Designing a minibinder against a bacterial EndoU domain-containing protein

The target is a bacterial EndoU domain-containing protein: MGRQRTQGSKSSTRSGDELVDLASSPRRRHIFDGEVRSNGSYGGGHRPGTGFPNKSEFPADCSDDRIMHEISDIATDPSLAWRAGNRPGDIFVSGTRDGIDTEVLIRNNQVCTGYPTNVVRNAP

The starting binder is: QSSILKAAFILLAQFLLKTKSLAYFLEKYKVFKELFEKVKKDASPEEIKFFEELKKLVEKQKEKLLKSQ

The two are predicted to dock like this:
Amino acid sequence: MGRQRTQGSKSSTRSGDELVDLASSPRRRHIFDGEVRSNGSYGGGHRPGTGFPNKSEFPADCSDDRIMHEISDIATDPSLAWRAGNRPGDIFVSGTRDGIDTEVLIRNNQVCTGYPTNVVRNAP
Amino acid sequence: QSSILKAAFILLAQFLLKTKSLAYFLEKYKVFKELFEKVKKDASPEEIKFFEELKKLVEKQKEKLLKSQ
Repeated sequence: MGRQRTQGSKSSTRSGDELVDLASSPRRRHIFDGEVRSNGSYGGGHRPGTGFPNKSEFPADCSDDRIMHEISDIATDPSLAWRAGNRPGDIFVSGTRDGIDTEVLIRNNQVCTGYPTNVVRNAP
Repeated sequence: QSSILKAAFILLAQFLLKTKSLAYFLEKYKVFKELFEKVKKDASPEEIKFFEELKKLVEKQKEKLLKSQ
């Protein structure tokens, strides 16, 4: 059901008011800037240009708001398969927008994280 | 499986309540109506009341967007 969608250009001709971000502020920060977990591992951190080890990065030419809209649109796309995750209640959904394959984790009925899956991860 | 449908319904409601684009709204609204009927089949009375409240808010948003064209 992808018809009527913006073609996936940066939407540079449209108001940012039409873009949707379903993530909370902490989840948005996790996705872009990442966090060090209590066990010392690093989660999130998919902002382009950061170079974080072992992380995939979103394309440099996508704004943060557009990335969050694509994550939110994938999380609510009726044509995509929702798959059970590793924890009880976790749901993964994967979709493609503008040639970017993105996987979204839904936890507690909220967007938990999202990251690109069709890019080479940064070196260790 | 029914928890997946309930999560899909809740997230879809949130999208519909946040978008200011009538085009994005109408695209997802069709699926929202279909999911509403599905999630009710396996929902507790408390859950049904919550889903009905979400649906009322989404219908109010639909009216608002249609008026603002």

Every structure and binding effect described here is a computed prediction, not a measurement.

The first variant is A8->Y + Y24->L. On the binder's first helix, A8 rests against target W82, and on its second, Y24 lies against target H69. The predicted binding outlook is positive, and both swaps carry forward. Y8 spans target T76, P78 and W82 and hydrogen-bonds to the T76 backbone, while L24 only grazes target E18 and H69. The new ring probably fills space that alanine leaves empty, though either swap could contribute.

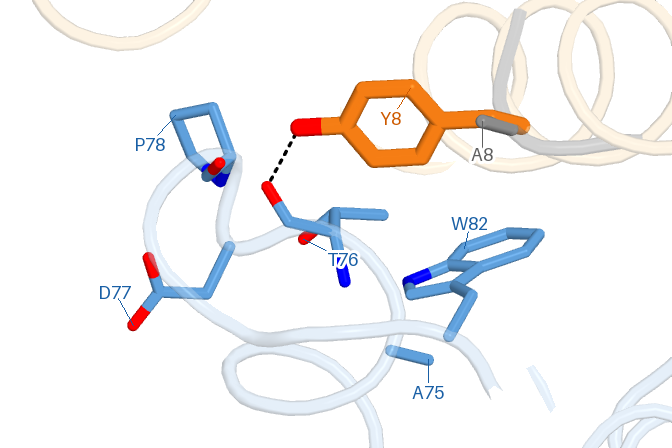
A8->Y beside target T76, P78 and W82, with the old side chain gray, the new one orange and target residues blue. Dashes in these pictures mark polar contacts in a single prediction; the discussion ignores those that don't recur across predictions.

Next comes K20->I + K28->P. The binder's loop residue K20 touches target D17, while its K28 forms a salt bridge with target D73 and hydrogen-bonds to target T76. With these swaps in place, predicted binding is far worse. No reliable pose emerges, but proline cannot make lysine's bonds and may also distort the second helix.

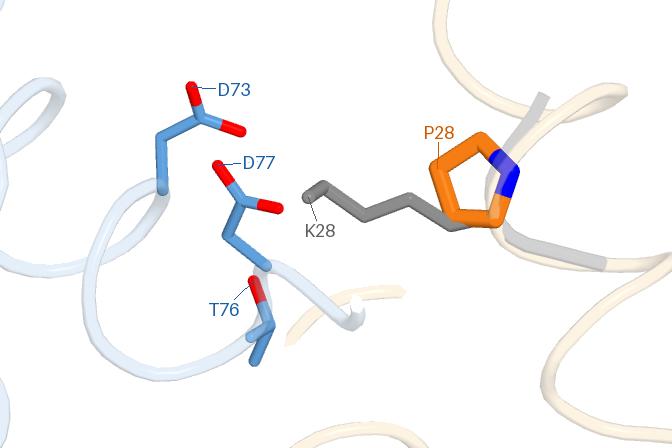
K28->P, laid onto the earlier design's pose, near target D73, T76 and D77.

In L12->F + L24->F, the first binder leucine touches target T76 and the second skims target E18 and H69. The prediction is a worse binder than the best design so far. F12 reaches target T76 and P78, and F24 meets target H69, so the contacts alone do not explain the decline.

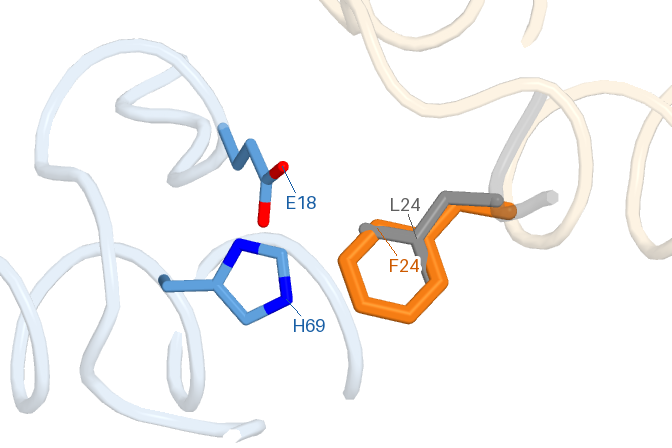
L24->F beside target E18 and H69.

A7->N + T19->F + K20->H changes the binder's first helix and loop. A7 brushes target W82, I91 and N109, T19 brushes target E18 and V20, and K20 touches target D17. Given these swaps, expected binding is greatly diminished. The binder cannot be placed with confidence, leaving the cause unresolved.

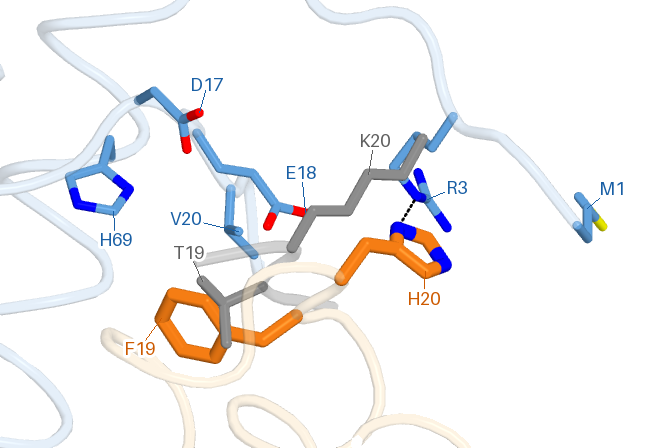
K20->H and T19->F near target D17, E18, V20 and H69.

L11->Q + T19->Y + S21->A replaces a leucine lying against target I106 and Q110, a threonine grazing target E18 and V20, and a serine touching that same glutamate. This variant's computed binding falls sharply. Its pose is uncertain, but a polar amide may be a poor partner for the target's hydrophobic I106.

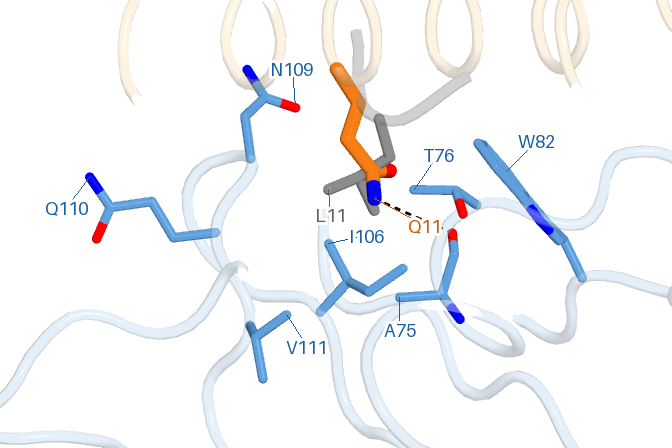
L11->Q among target W82, I106, N109 and Q110.

L12->T + K28->H alters two binder residues that touch target T76, with the lysine also pairing with target D73. The predicted outlook is strongly negative. Both new side chains make only glancing contact, and the salt bridge and hydrogen bonds disappear. Histidine, shorter and mostly uncharged, probably cannot stand in for lysine here.

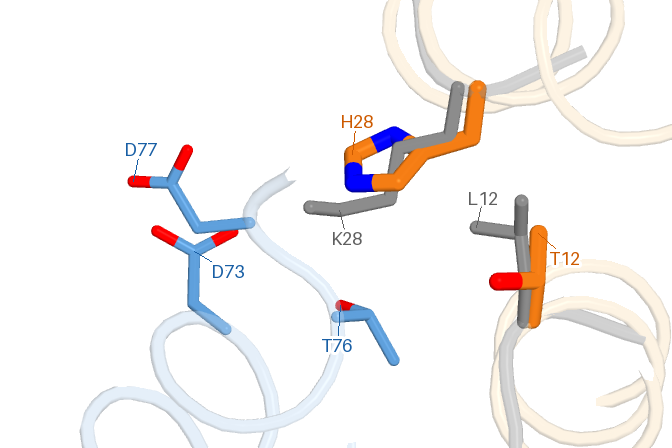
K28->H and L12->T near target D73, T76 and D77.

L12->A + K28->Q changes the same binder positions, again the leucine on target T76 and the lysine bonded to target D73 and T76. With this pair in place, the binder is predicted to bind far worse. There is no dependable pose to inspect. Glutamine can hydrogen-bond but carries no charge, so the missing salt bridge is a plausible cause.

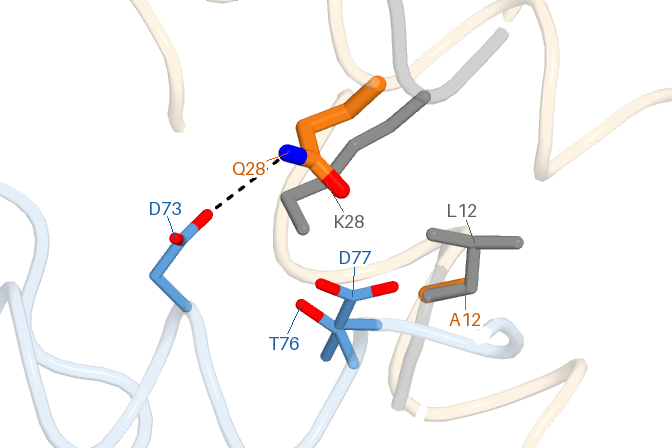
K28->Q and L12->A near target D73, T76 and D77.

The next variant is F15->I + V31->M. Binder F15 spreads over target V20, L22, H69, S72 and T76, and binder V31 touches target P78. The prediction is essentially no change in binding, so the best design so far still carries only A8->Y + Y24->L. I15 retains target V20, L22 and T76, and M31 retains target P78. Hydrophobic packing may matter more at binder position 15 than the ring itself.

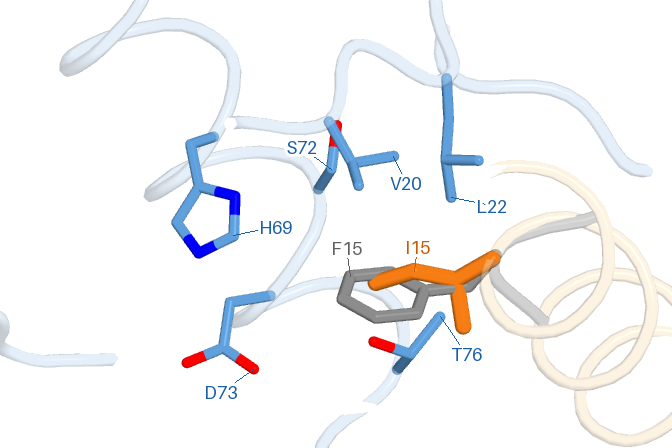
F15->I among target V20, L22, H69, S72 and T76.

Y8->R + K18->D replaces the binder ring covering target T76, P78 and W82, along with a lysine that leans on target V20 and hydrogen-bonds to the backbone of target D21. Given these swaps, expected binding is diminished. R8 keeps target P78 and W82 and bonds to the P78 backbone, but loses T76. D18 hardly reaches the target, probably because aspartate is short and cannot donate lysine's hydrogen bond.

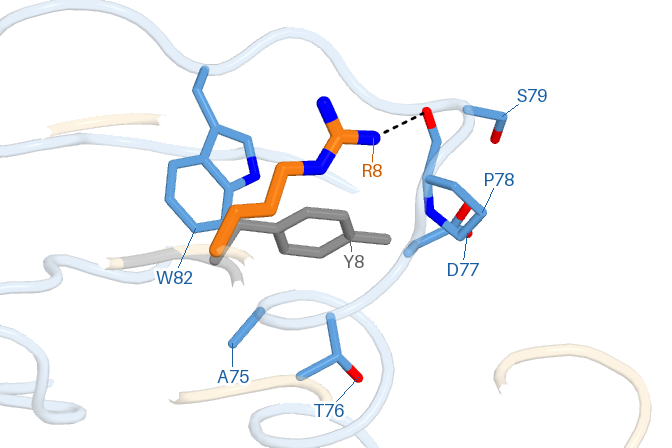
Y8->R beside target T76, P78 and W82.

F15->Y + K18->Y + K28->Y puts tyrosine where the binder covers target V20 and L22, bonds to the backbone of target D21, and pairs with target D73. This variant's modelled binding is much weaker, and no trustworthy pose results. Losing both lysines' polar bonds could account for that, so the added hydroxyl at binder position 15 cannot be judged separately.

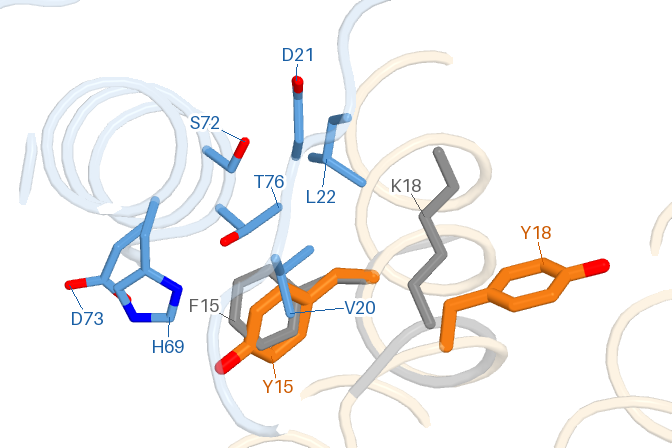
K18->Y and F15->Y, laid onto the earlier design's pose, near target V20, D21, L22 and H69.

Y8->S + L12->N + F15->Q runs along the binder's first helix. All three old residues touch target T76, with Y8 extending to target W82 and F15 to target V20 and L22. The computed outlook is very unfavorable. The binder's placement is unclear, plausibly because smaller polar side chains strip away much of its hydrophobic face.

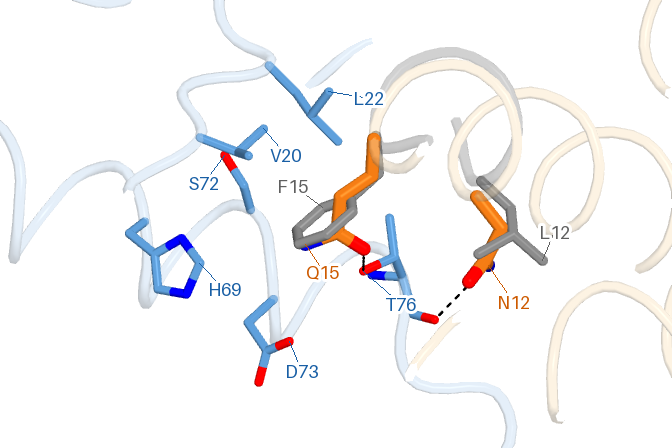
F15->Q and L12->N near target V20, L22, H69 and T76.

Y8->M + T19->W + K28->H changes the ring over target T76, P78 and W82, the loop threonine skimming target E18 and V20, and the lysine paired with target D73. With these in place, the binder is expected to bind far worse. W19 gains packing against target V20 and H69, but M8 loses target T76 and H28 scarcely meets target D73 or T76. Those losses probably outweigh the added loop contact.

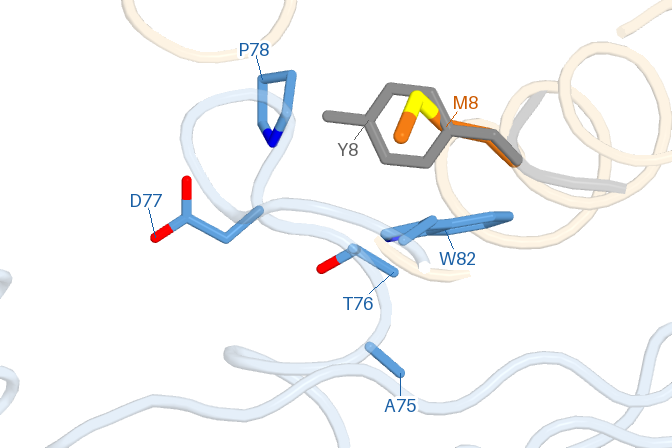
Y8->M beside target T76, P78 and W82.

In Q1->S + I4->E + Y8->F, binder Q1 has no lasting target contact, I4 lies against target W82 and I91, and Y8 covers target T76, P78 and W82 while bonding to the T76 backbone. The prediction is a far better binder, which becomes the best design so far. S1 stays free and E4 keeps the isoleucine's partners. F8 gives up the hydrogen bond but packs across target T76, D77, P78 and W82, and binder A7 and L11 now settle against that tryptophan too. Removing the hydroxyl may let the helix sit more snugly, although no variant isolates that swap.

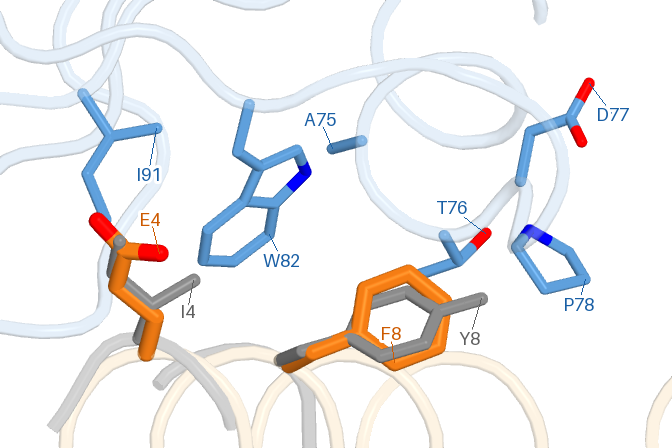
Y8->F and I4->E near target T76, D77, P78, W82 and I91.

From this new base comes E4->K + L11->Y + L12->V. Binder E4 touches target W82 and I91, L11 nestles among target W82, I106, N109 and Q110, and L12 now only grazes target T76. Given these swaps, expected binding drops steeply. With no reliable pose, crowding by the tyrosine and the reversed charge at binder position 4 both remain possible explanations.

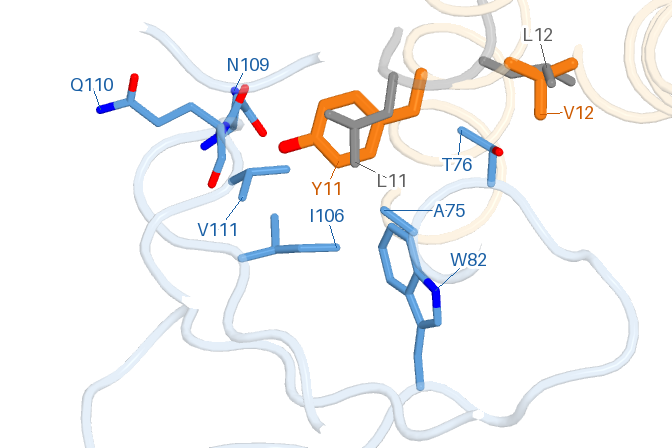
L11->Y and L12->V near target T76, W82, I106 and N109.

L11->F + K18->E enlarges the binder leucine beside target W82 and I106 and replaces the lysine that holds target V20 and the D21 backbone. This variant's predicted binding is greatly reduced. F11 keeps the leucine's neighbors, whereas E18 loses the hydrogen bond and only skims the target. As with K18->D, an acid seems ill suited to this acidic stretch of the target, though the ring's bulk may also cost something.

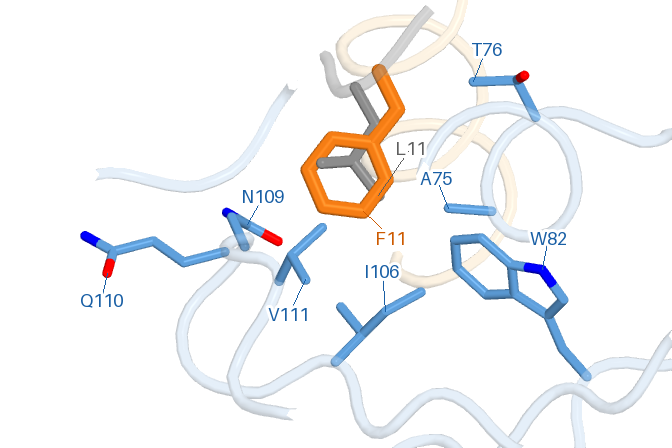
L11->F among target W82, I106, N109 and Q110.

In E4->I + S21->N + L24->Y, binder E4 rests on target W82 and I91, while S21 and L24 lightly touch target E18 and H69, respectively. The predicted outlook is negative. I4 retains only target W82, N21 grazes target S15, and Y24 packs against target H69, while binder K20 loses target D17. The decline echoes the L24->F variant, suggesting that a ring there is unhelpful, but other swaps accompany it both times.

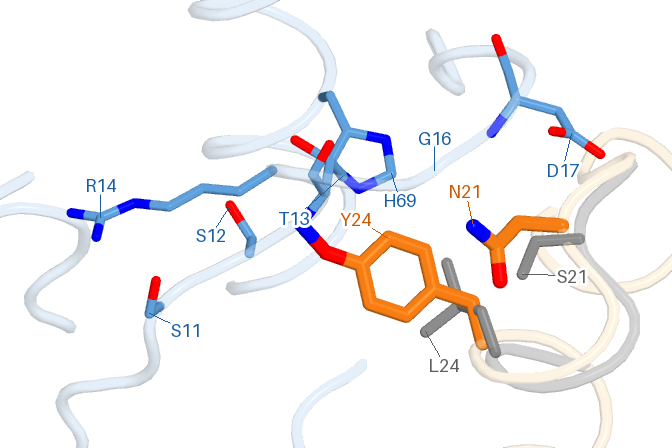
L24->Y and S21->N near target R14, G16, D17 and H69.

A7->Q + K28->N replaces the binder alanine tucked against target W82 and N109 and the lysine bonded to target D73 and T76. With these swaps in place, modelled binding is far worse, and the pose is unresolved. Glutamine may be too large for the alanine's space, and asparagine cannot supply the salt bridge.

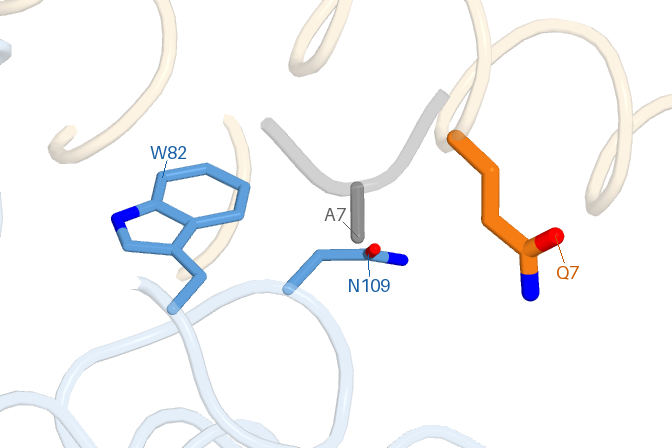
A7->Q beside target W82 and N109.

The best design overall carries Q1->S + I4->E + A8->F + Y24->L and is predicted to bind far better than the starting binder, with a confidently modelled interface. Its sequence is: SSSELKAFFILLAQFLLKTKSLALFLEKYKVFKELFEKVKKDASPEEIKFFEELKKLVEKQKEKLLKSQ

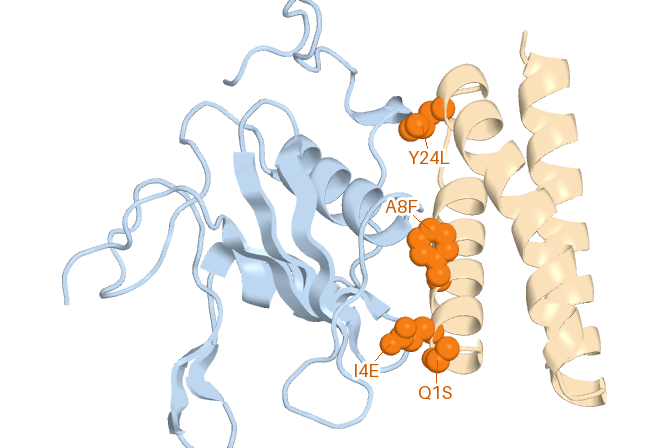
The final complex, with the target pale blue, the binder pale orange and side chains that differ from the start as orange spheres.

For this target, the predictions favor a largely hydrophobic first helix flanked by lysines. Binder position 8 does best with an aromatic ring, phenylalanine in the best design, over target T76, P78 and W82. Beside it, a small A7 and an aliphatic L11 suit the surface around target W82 and N109, and glutamate is accommodated at binder position 4. Binder position 15 calls for a hydrophobe against target V20 and L22, with isoleucine apparently serving about as well as phenylalanine, and position 31 accepts valine or methionine against target P78. Binder K18 supplies a hydrogen bond to the target's D21 backbone, K20 rests on target D17, and K28 engages target D73 and T76.

The predictions disfavor replacing those lysines, especially binder K28, since every variant lacking it fares far worse. They also argue against acids at binder position 18, polar or aromatic replacements at 11, larger residues at 7, rings at 19 and 24, and a polar face across 8, 12 and 15. Because the swaps always come in groups, these preferences are inferences from the overall pattern.